Reshaping a nanobody against orotate phosphoribosyltransferase

The starting design is a nanobody of 112 residues that sits against a largely hydrophobic face of a Bacteroidota orotate phosphoribosyltransferase. Every structure and binding effect here is computed, not measured.

Target: MEFSSDKVQVSKSPEELFALFDNLENMKLFMPASVERFEADENTFVFGLKGMPDVRLLVDEKTVPSMMKFKAASSKLDFTLACMIEAKEGGSQVYYDFAGKFNPMIKMMVERPLKKFIEELAEATGKL

Starting nanobody: EVQLVESGGGLVQAGGSLRLSCVASGITDGLYAVAWYRQPPGNERDWVATITFLGTSYADSVKGRFTVSRDNAKNTLYLQMNSLEPEDTATYYCWDIFDDIWGQGTLVTVSS

Structure prediction before any mutation:
């Protein structure tokens, strides 16, 4: 299961945006309204939707200033989420790449909510 | 070891309500997806509802009548069943999908 968000335009440069993502406390600014709980430390952040279990993400890979890639901390959750940053006149374009492997039952139930979630992340990022 | 225990089943008249509980213990990594299933007498298990880390889903036969929810502090899942019908008579099970662990079930009998 692989998909990307729409691209959003941001006035900040790729270097400025990467610096924001590199401080994971700032991920709170990008969380959709559906996220009720958020915590971060140097290399991880945790989010939880209302009434749902918490999910912890780890920094998996960085390519300064164009990509910050996260993976789930749990081996049960086999997915990655990458924030992709491209230079554009007047700032940057940003989009989110999701890649994951779930059994068919889980995939059927999470696919649409996941697409919605990453589109909401992109929209929130576009407001910077 | 993850264990699931259902409770809250019983006898109820048609039109009534019950709330089932599924208490999880022995969780070390997290409980990211749990489903409710039911097995009517003499039949196969049928899917009822699922709660994941991103949302809930329901079988068409229970939409609008049943609600699944979760208390993260207690590692407990609930199935609120309203407007019960005799066809809802079944043993209800919770299932930890990622760990492939089932509870022992709780019997719900709906009388007319």
């Amino acid at each position: 299961m692989e998909f990307s968000s729409d691209k959003v335009q941001v006035s900040k440069s790729p270097e400025e945006l990467f610096a924001l993502f590199d401080n994971l406390e700032n991920m709170k600014l990008f969380m959709p309204a559906s996220v009720e709980r958020f915590e971060a430390d140097e290399n991880t952040f945790v989010f939880g939707l209302k009434g749902m279990p918490d999910v912890r993400l780890l920094v998996d890979e960085k390519t300064v200033p164009s990509m910050m890639k996260f993976k789930a901390a749990s081996s049960k959750l086999d997915f990655t989420l990458a924030c992709m940053i491209e230079a554009k006149e007047g700032g940057s374009q940003v989009y989110y790449d999701f890649a994951g492997k779930f059994n068919p039952m889980i995939k059927m139930m999470v696919e649409r909510p996941l697409k919605k979630f990453i589109e909401e992340l992109a929209e929130a990022t576009g407001k910077l | 070891e993850v264990q699931l225990v259902e409770s809250g089943g019983g006898l109820v008249q048609a039109g009534g309500s019950l709330r089932l509980s599924c208490v999880a213990s022995g969780i070390t990594d997290g409980l990211y997806a749990v489903a409710w299933y039911r097995q009517p007498p003499g039949n196969e298990r049928d899917w009822v509802a699922t709660i994941t880390f991103l949302g809930t889903s329901y079988a068409d036969s229970v939409k609008g009548r049943f609600t699944v929810s979760r208390d993260n502090a207690k590692n407990t899942l609930y199935l609120q069943m309203n407007s019960l019908e005799p066809e809802d008579t079944a043993t209800y099970y919770c299932w930890d999908i990622f760990d492939d662990i089932w509870g022992q079930g709780t019997l719900v009998t709906v009388s007319s």

Numbering runs sequentially along each chain, not by an antibody scheme. The nanobody's CDR1 lies along the target loop carrying Ser74, Lys76 and Leu77. CDR2 reaches from target Met52 to the helical residues Met109, Val110 and Leu114, while CDR3 spans target Lys76 and Ile106. Each round makes replacements in the nanobody and compares the result with the template, the best design so far.

Q: Leu54 in CDR2 touches target Leu114, and Gly55 grazes target Met52. True or false: Leu54 to Pro with Gly55 to Leu weakens binding.

A: True, predicted binding is weaker. Both new residues reach target Pro113, but the neighbouring Phe53 loses target Pro53 and Leu77. The pair may distort the loop.

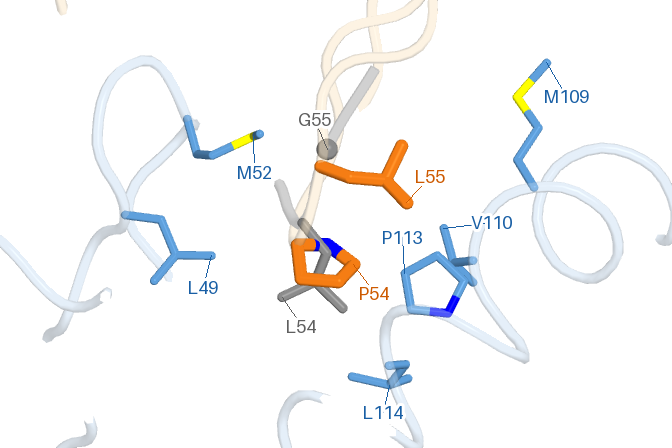
Leu54 to Pro and Gly55 to Leu near target Pro113 and Leu114, with old side chains gray, new ones orange and the target blue. Here and below, any dashes link polar atoms that lie close in one sampled model; the text goes by what most predictions agree on, which may be fewer bonds.

Q: Rank Leu54 to Val alone against the template, whose leucine meets target Leu114. Which binds more strongly?

A: The variant is predicted stronger and becomes the template. Valine keeps that contact and adds target Leu49, Val110 and Pro113. Branching close to the backbone probably suits this hydrophobic patch.

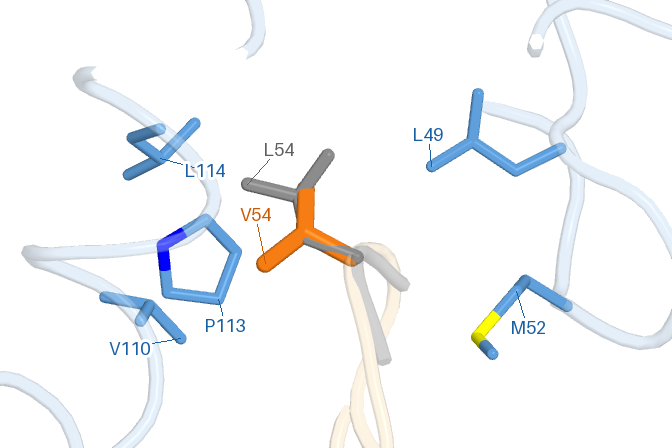
Leu54 to Val among target Leu49, Val110, Pro113 and Leu114.

Q: Phe53 rests against target Pro53, Val55, Leu77, Phe79 and Leu114. Does Phe53 to Leu do anything to binding?

A: Yes, it greatly weakens predicted binding. Leucine retains only target Val55, apparently lacking the ring's reach across this pocket.

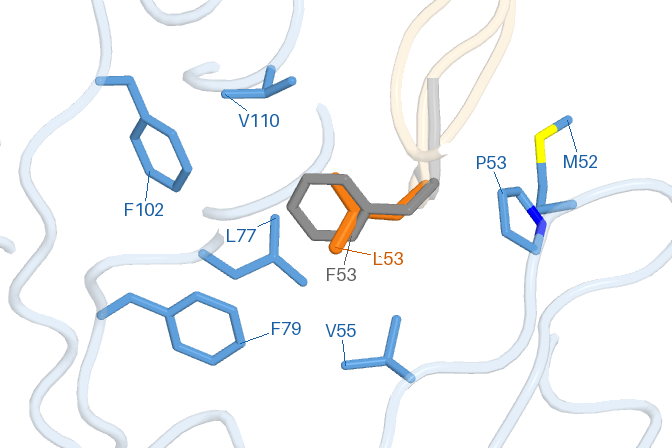
Phe53 to Leu near target Val55, Leu77 and Phe79.

Q: Gly30 makes a backbone hydrogen bond to target Lys76, and Phe98 touches target Lys76, Leu77, Phe102 and Ile106. Is Gly30 to Asn with Phe98 to Ile predicted to bind better?

A: No, it is predicted comparable, so the template stays. Asn30 instead bonds to the backbone of target Asp54 and touches target Pro53, while Ile98 keeps only target Lys76 and Ile106. Gains and losses may cancel.

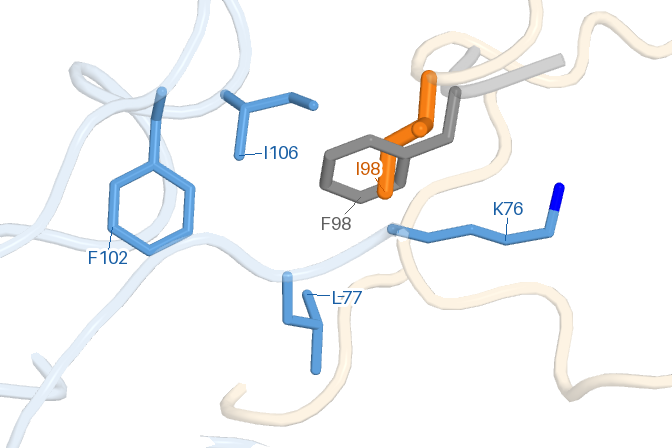
Phe98 to Ile beside target Lys76, Leu77, Phe102 and Ile106.

Q: True or false: Phe98 to Ile alone, removing the ring between target Lys76 and Phe102, weakens binding.

A: False; predicted binding barely shifts. Contacts with target Leu77 and Phe102 go, but the nanobody's Ala33 now meets target Ile106. The ring seems dispensable.

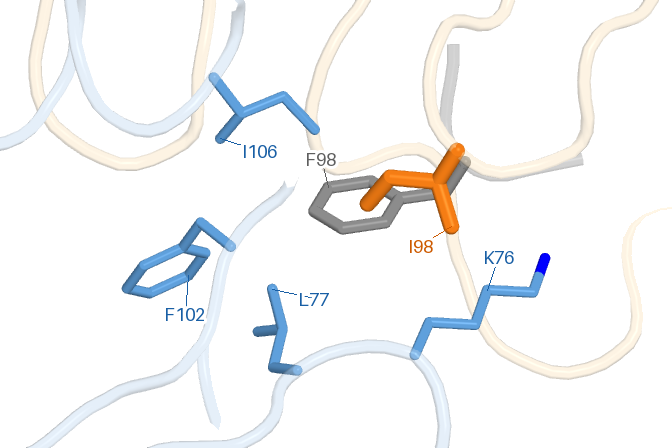
Phe98 to Ile with target Lys76 and Ile106 nearby.

Q: Thr50 touches target Met109, and Val54 sits between target Leu49 and Leu114. How does Thr50 to Gly with Val54 to Ile rank against the template?

A: The variant appears stronger in the model, and both replacements carry forward. Ile54 keeps valine's contacts and adds target Phe117, plausibly filling the patch better. Gly50 hardly reaches target Met109, which the nanobody's Thr52 picks up. The credit cannot be divided.

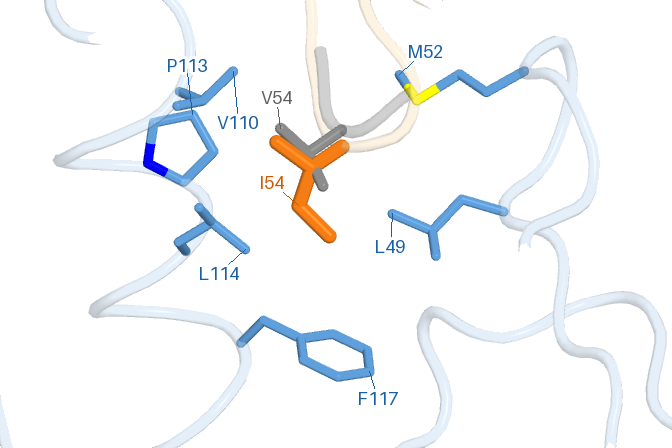
Val54 to Ile near target Leu49, Leu114 and Phe117.

Q: Gly30 still bonds to target Lys76. Does Gly30 to Asn alone affect binding?

A: Not really; it is predicted neutral and is not kept. Asparagine again meets target Pro53 and the Asp54 backbone, seemingly trading one hydrogen bond for another.

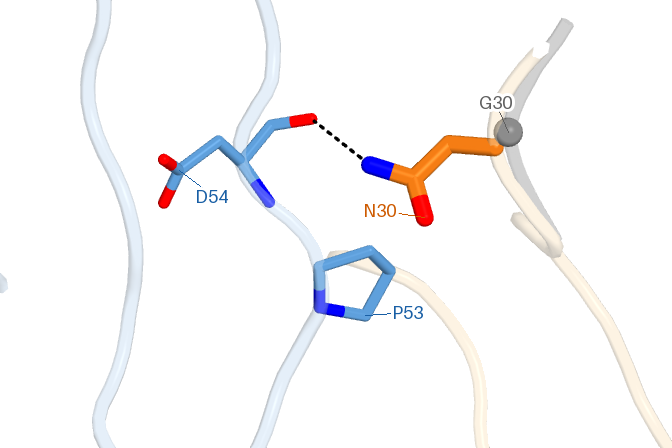
Gly30 to Asn beside target Pro53 and Asp54.

Q: Ile51 touches target Met52, and Phe53 spans target Val55, Leu77, Phe79 and Leu114. Is Ile51 to Val with Phe53 to Leu the better binder?

A: No, it is predicted worse. Val51 only brushes target Gly51 and Met52, and Leu53 again holds just target Val55. Given the earlier result, the missing ring is the likely cause.

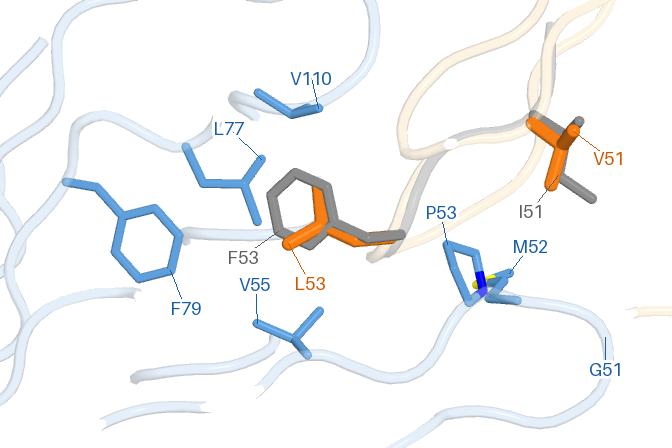
Ile51 to Val and Phe53 to Leu near target Met52 and Val55.

Q: Ile54 contacts target Leu49, Val110, Pro113, Leu114 and Phe117. True or false: Ile54 to Phe weakens binding.

A: True, computed binding drops. The ring reaches target Phe47 but gives up target Val110 and Pro113, and the nanobody's Phe53 loses target Phe79 and Leu114. The extra bulk probably unsettles its neighbour.

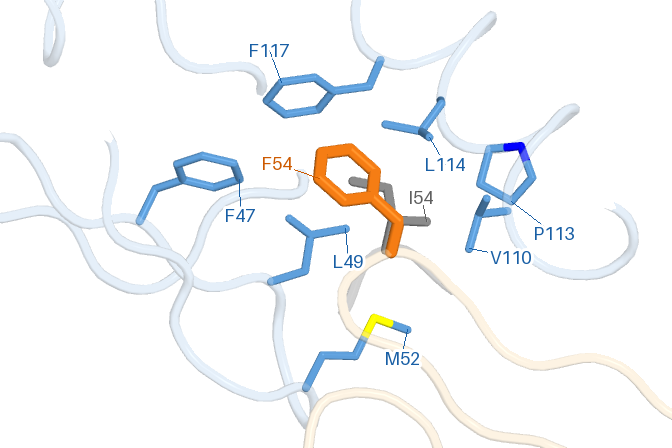
Ile54 to Phe among target Phe47, Leu49, Leu114 and Phe117.

Q: Gly50 grazes target Met109, and Ile51 leans on target Met52. Which binds more strongly, the template or Gly50 to Asn with Ile51 to Leu?

A: The template, by prediction. Asn50 sets a polar amide against the greasy target Met109, Leu51 makes only glancing contacts, and framework Trp47 loses target Met105. Either replacement could be responsible.

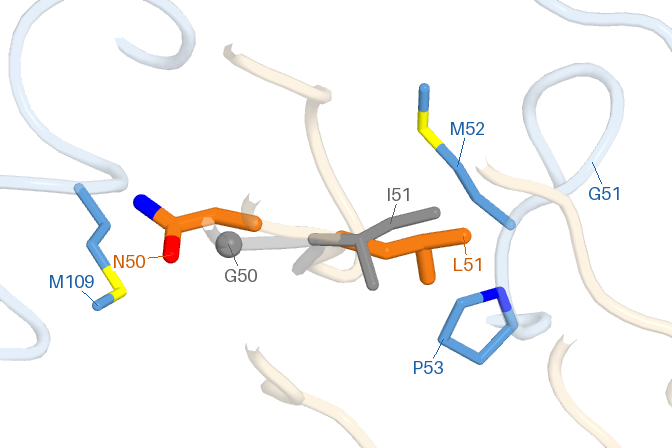
Gly50 to Asn and Ile51 to Leu near target Met109 and Met52.

Q: Asp29 hydrogen-bonds to target Ser74 and touches target Lys76, while Ile54 extends to target Phe117. Does Asp29 to Pro with Ile54 to Val change binding?

A: Yes, it weakens predicted binding. Proline cannot make aspartate's bond, Gly30 loses its own to target Lys76, and Val54 falls short of target Leu49 and Phe117. Both sites may contribute.

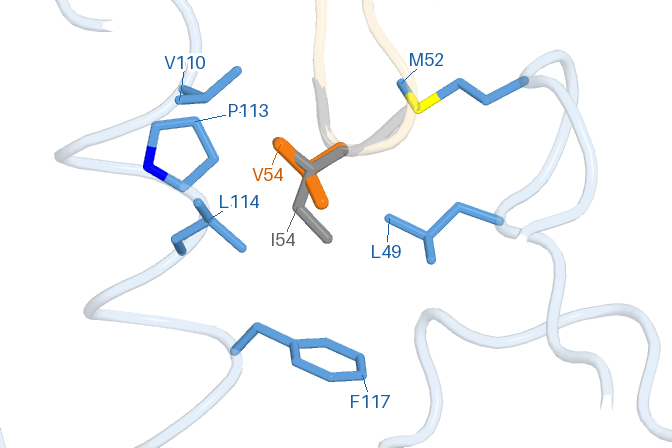
Ile54 to Val near target Leu49, Val110 and Phe117.

Q: Phe98 lies against target Lys76, Leu77, Phe102 and Ile106. Is Phe98 to Trp an improvement?

A: No, it is predicted worse. Tryptophan keeps those contacts and adds a hydrogen bond to the target Lys76 backbone, so the contacts do not explain the loss.

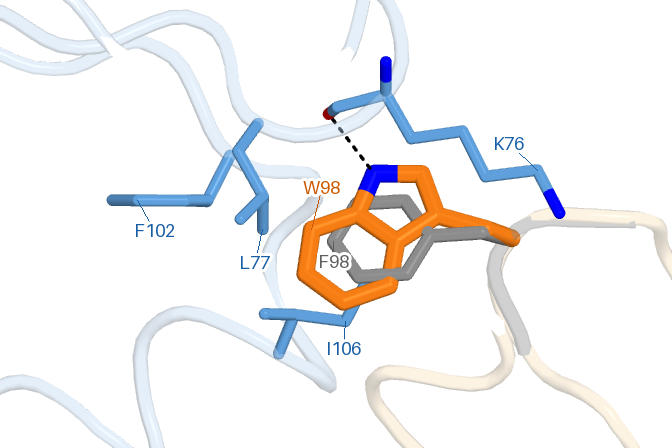
Phe98 to Trp beside target Lys76 and Phe102.

Q: Gly55 only skims target Met52. True or false: Gly55 to Phe weakens binding.

A: True, and the predicted loss is large. The ring meets target Pro113, while the nanobody's Phe53 loses target Phe79. Recalling the earlier leucine here, this position may have little room for bulk.

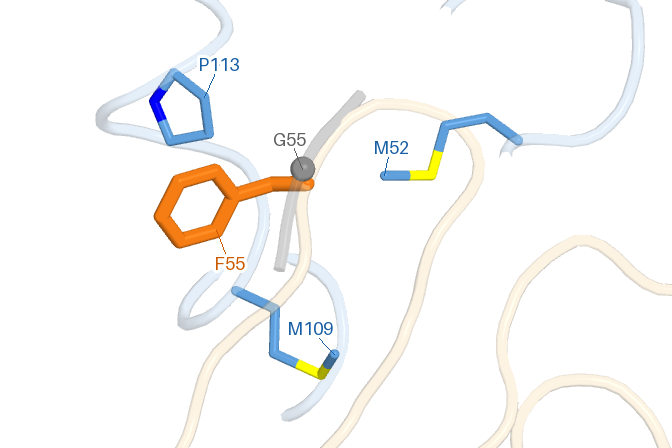
Gly55 to Phe near target Met109 and Pro113.

Q: Leu31 brushes target Pro53, and Tyr32 covers target Pro53, Ser74, Lys76 and Leu77. How does Leu31 to Ile with Tyr32 to Ala rank?

A: The template is predicted far stronger. Ile31 remains peripheral, Ala32 keeps only target Leu77, and CDR1's hydrogen bonds to target Ser74 and Lys76 vanish. Tyrosine probably braces the loop, though it is not tested alone.

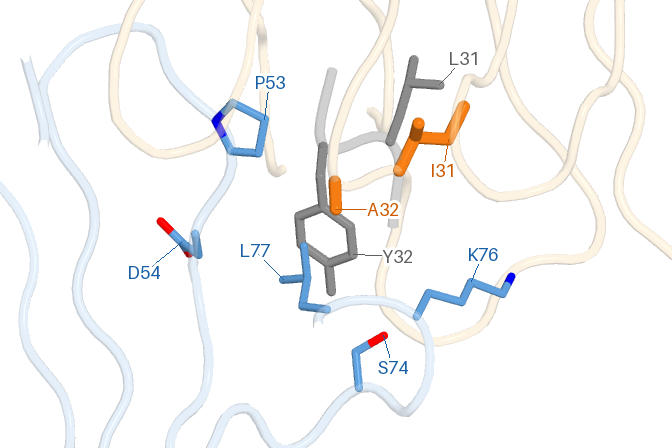
Leu31 to Ile and Tyr32 to Ala near target Pro53, Lys76 and Leu77.

Q: Thr52 touches target Met109 and Val110, and Phe98 bridges target Lys76 and Phe102. Does Thr52 to Trp with Phe98 to Leu affect binding?

A: Yes, modelled binding falls sharply. Trp52 adds target Phe102, but Phe53 loses target Leu114 and Ile54 loses target Val110. Leu98 makes the same contacts as the tolerated isoleucine, so crowding by tryptophan is the likelier cause.

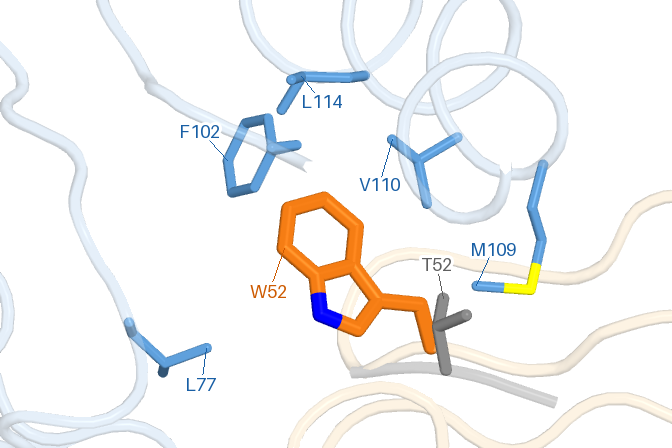
Thr52 to Trp among target Phe102, Met109 and Val110.

Q: Asp29 bonds to target Ser74, and Gly50 scarcely reaches target Met109. Is Asp29 to Tyr with Gly50 to Met the better binder?

A: No, it is predicted worse. Met50 meets target Met105 and Met109, but Tyr29 touches only target Lys76, and Gly30 loses its hydrogen bond. As with proline, removing aspartate may loosen CDR1.

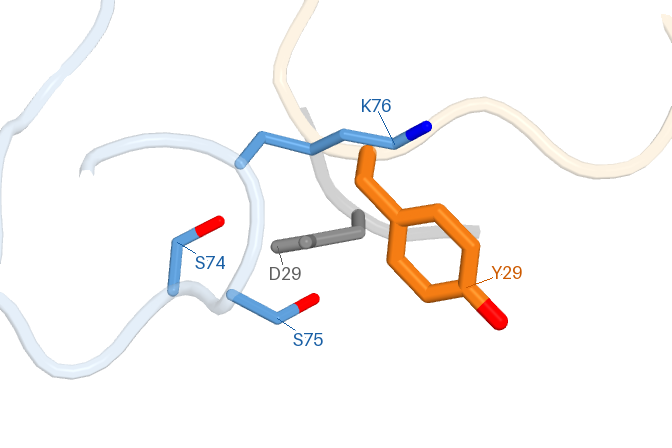
Asp29 to Tyr beside target Ser74, Ser75 and Lys76.

Q: Gly55 grazes target Met52, and Trp95 now only brushes target Met105. True or false: Gly55 to Ser with Trp95 to Met weakens binding.

A: False, predicted binding strengthens, and both replacements are kept. Ser55 touches target Pro113 and hydrogen-bonds to the target Met109 backbone, while Met95 makes no lasting target contact. A small polar group may fit where bulk does not, although serine's effect is not isolated.

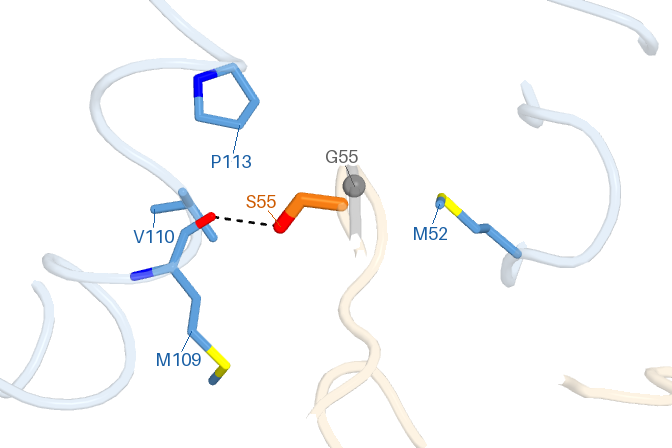
Gly55 to Ser near target Met109 and Pro113.

That variant is the best overall, with a confidently modelled interface and far better predicted binding than the start. It carries Thr50 to Gly, Leu54 to Ile, Gly55 to Ser and Trp95 to Met.

Final nanobody: EVQLVESGGGLVQAGGSLRLSCVASGITDGLYAVAWYRQPPGNERDWVAGITFISTSYADSVKGRFTVSRDNAKNTLYLQMNSLEPEDTATYYCMDIFDDIWGQGTLVTVSS

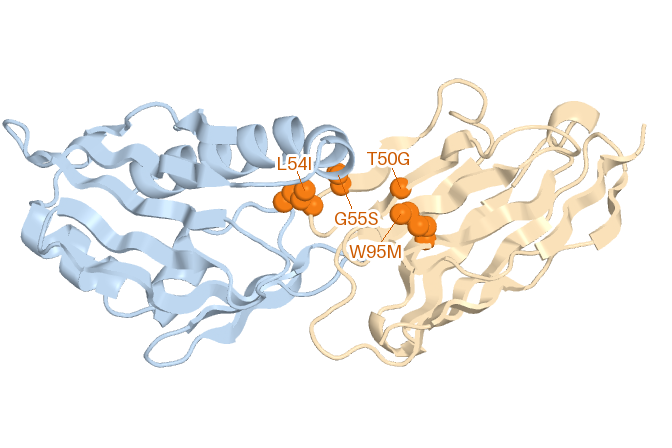
The final complex, with the target pale blue, the nanobody pale orange and changed side chains as orange spheres.

For this target, the predictions favor a closely fitted hydrophobic core on CDR2. Position 53 wants a ring that spans target Val55, Leu77 and Leu114, and position 54 a beta-branched side chain, such as isoleucine, between target Leu49, Val110 and Phe117. Small residues appear to suit the flanks: glycine at 50, threonine at 52 and serine at 55.

Around target Ser74 and Lys76, the models favor keeping Asp29 and Tyr32, and the final design also retains the salt bridge from Asp99 to target Lys76. Position 30 accepts glycine or asparagine, and 98 phenylalanine or isoleucine. The predictions argue against leucine at 53, phenylalanine at 54 or 55, and tryptophan at 98 and probably 52, even where a larger residue adds contacts.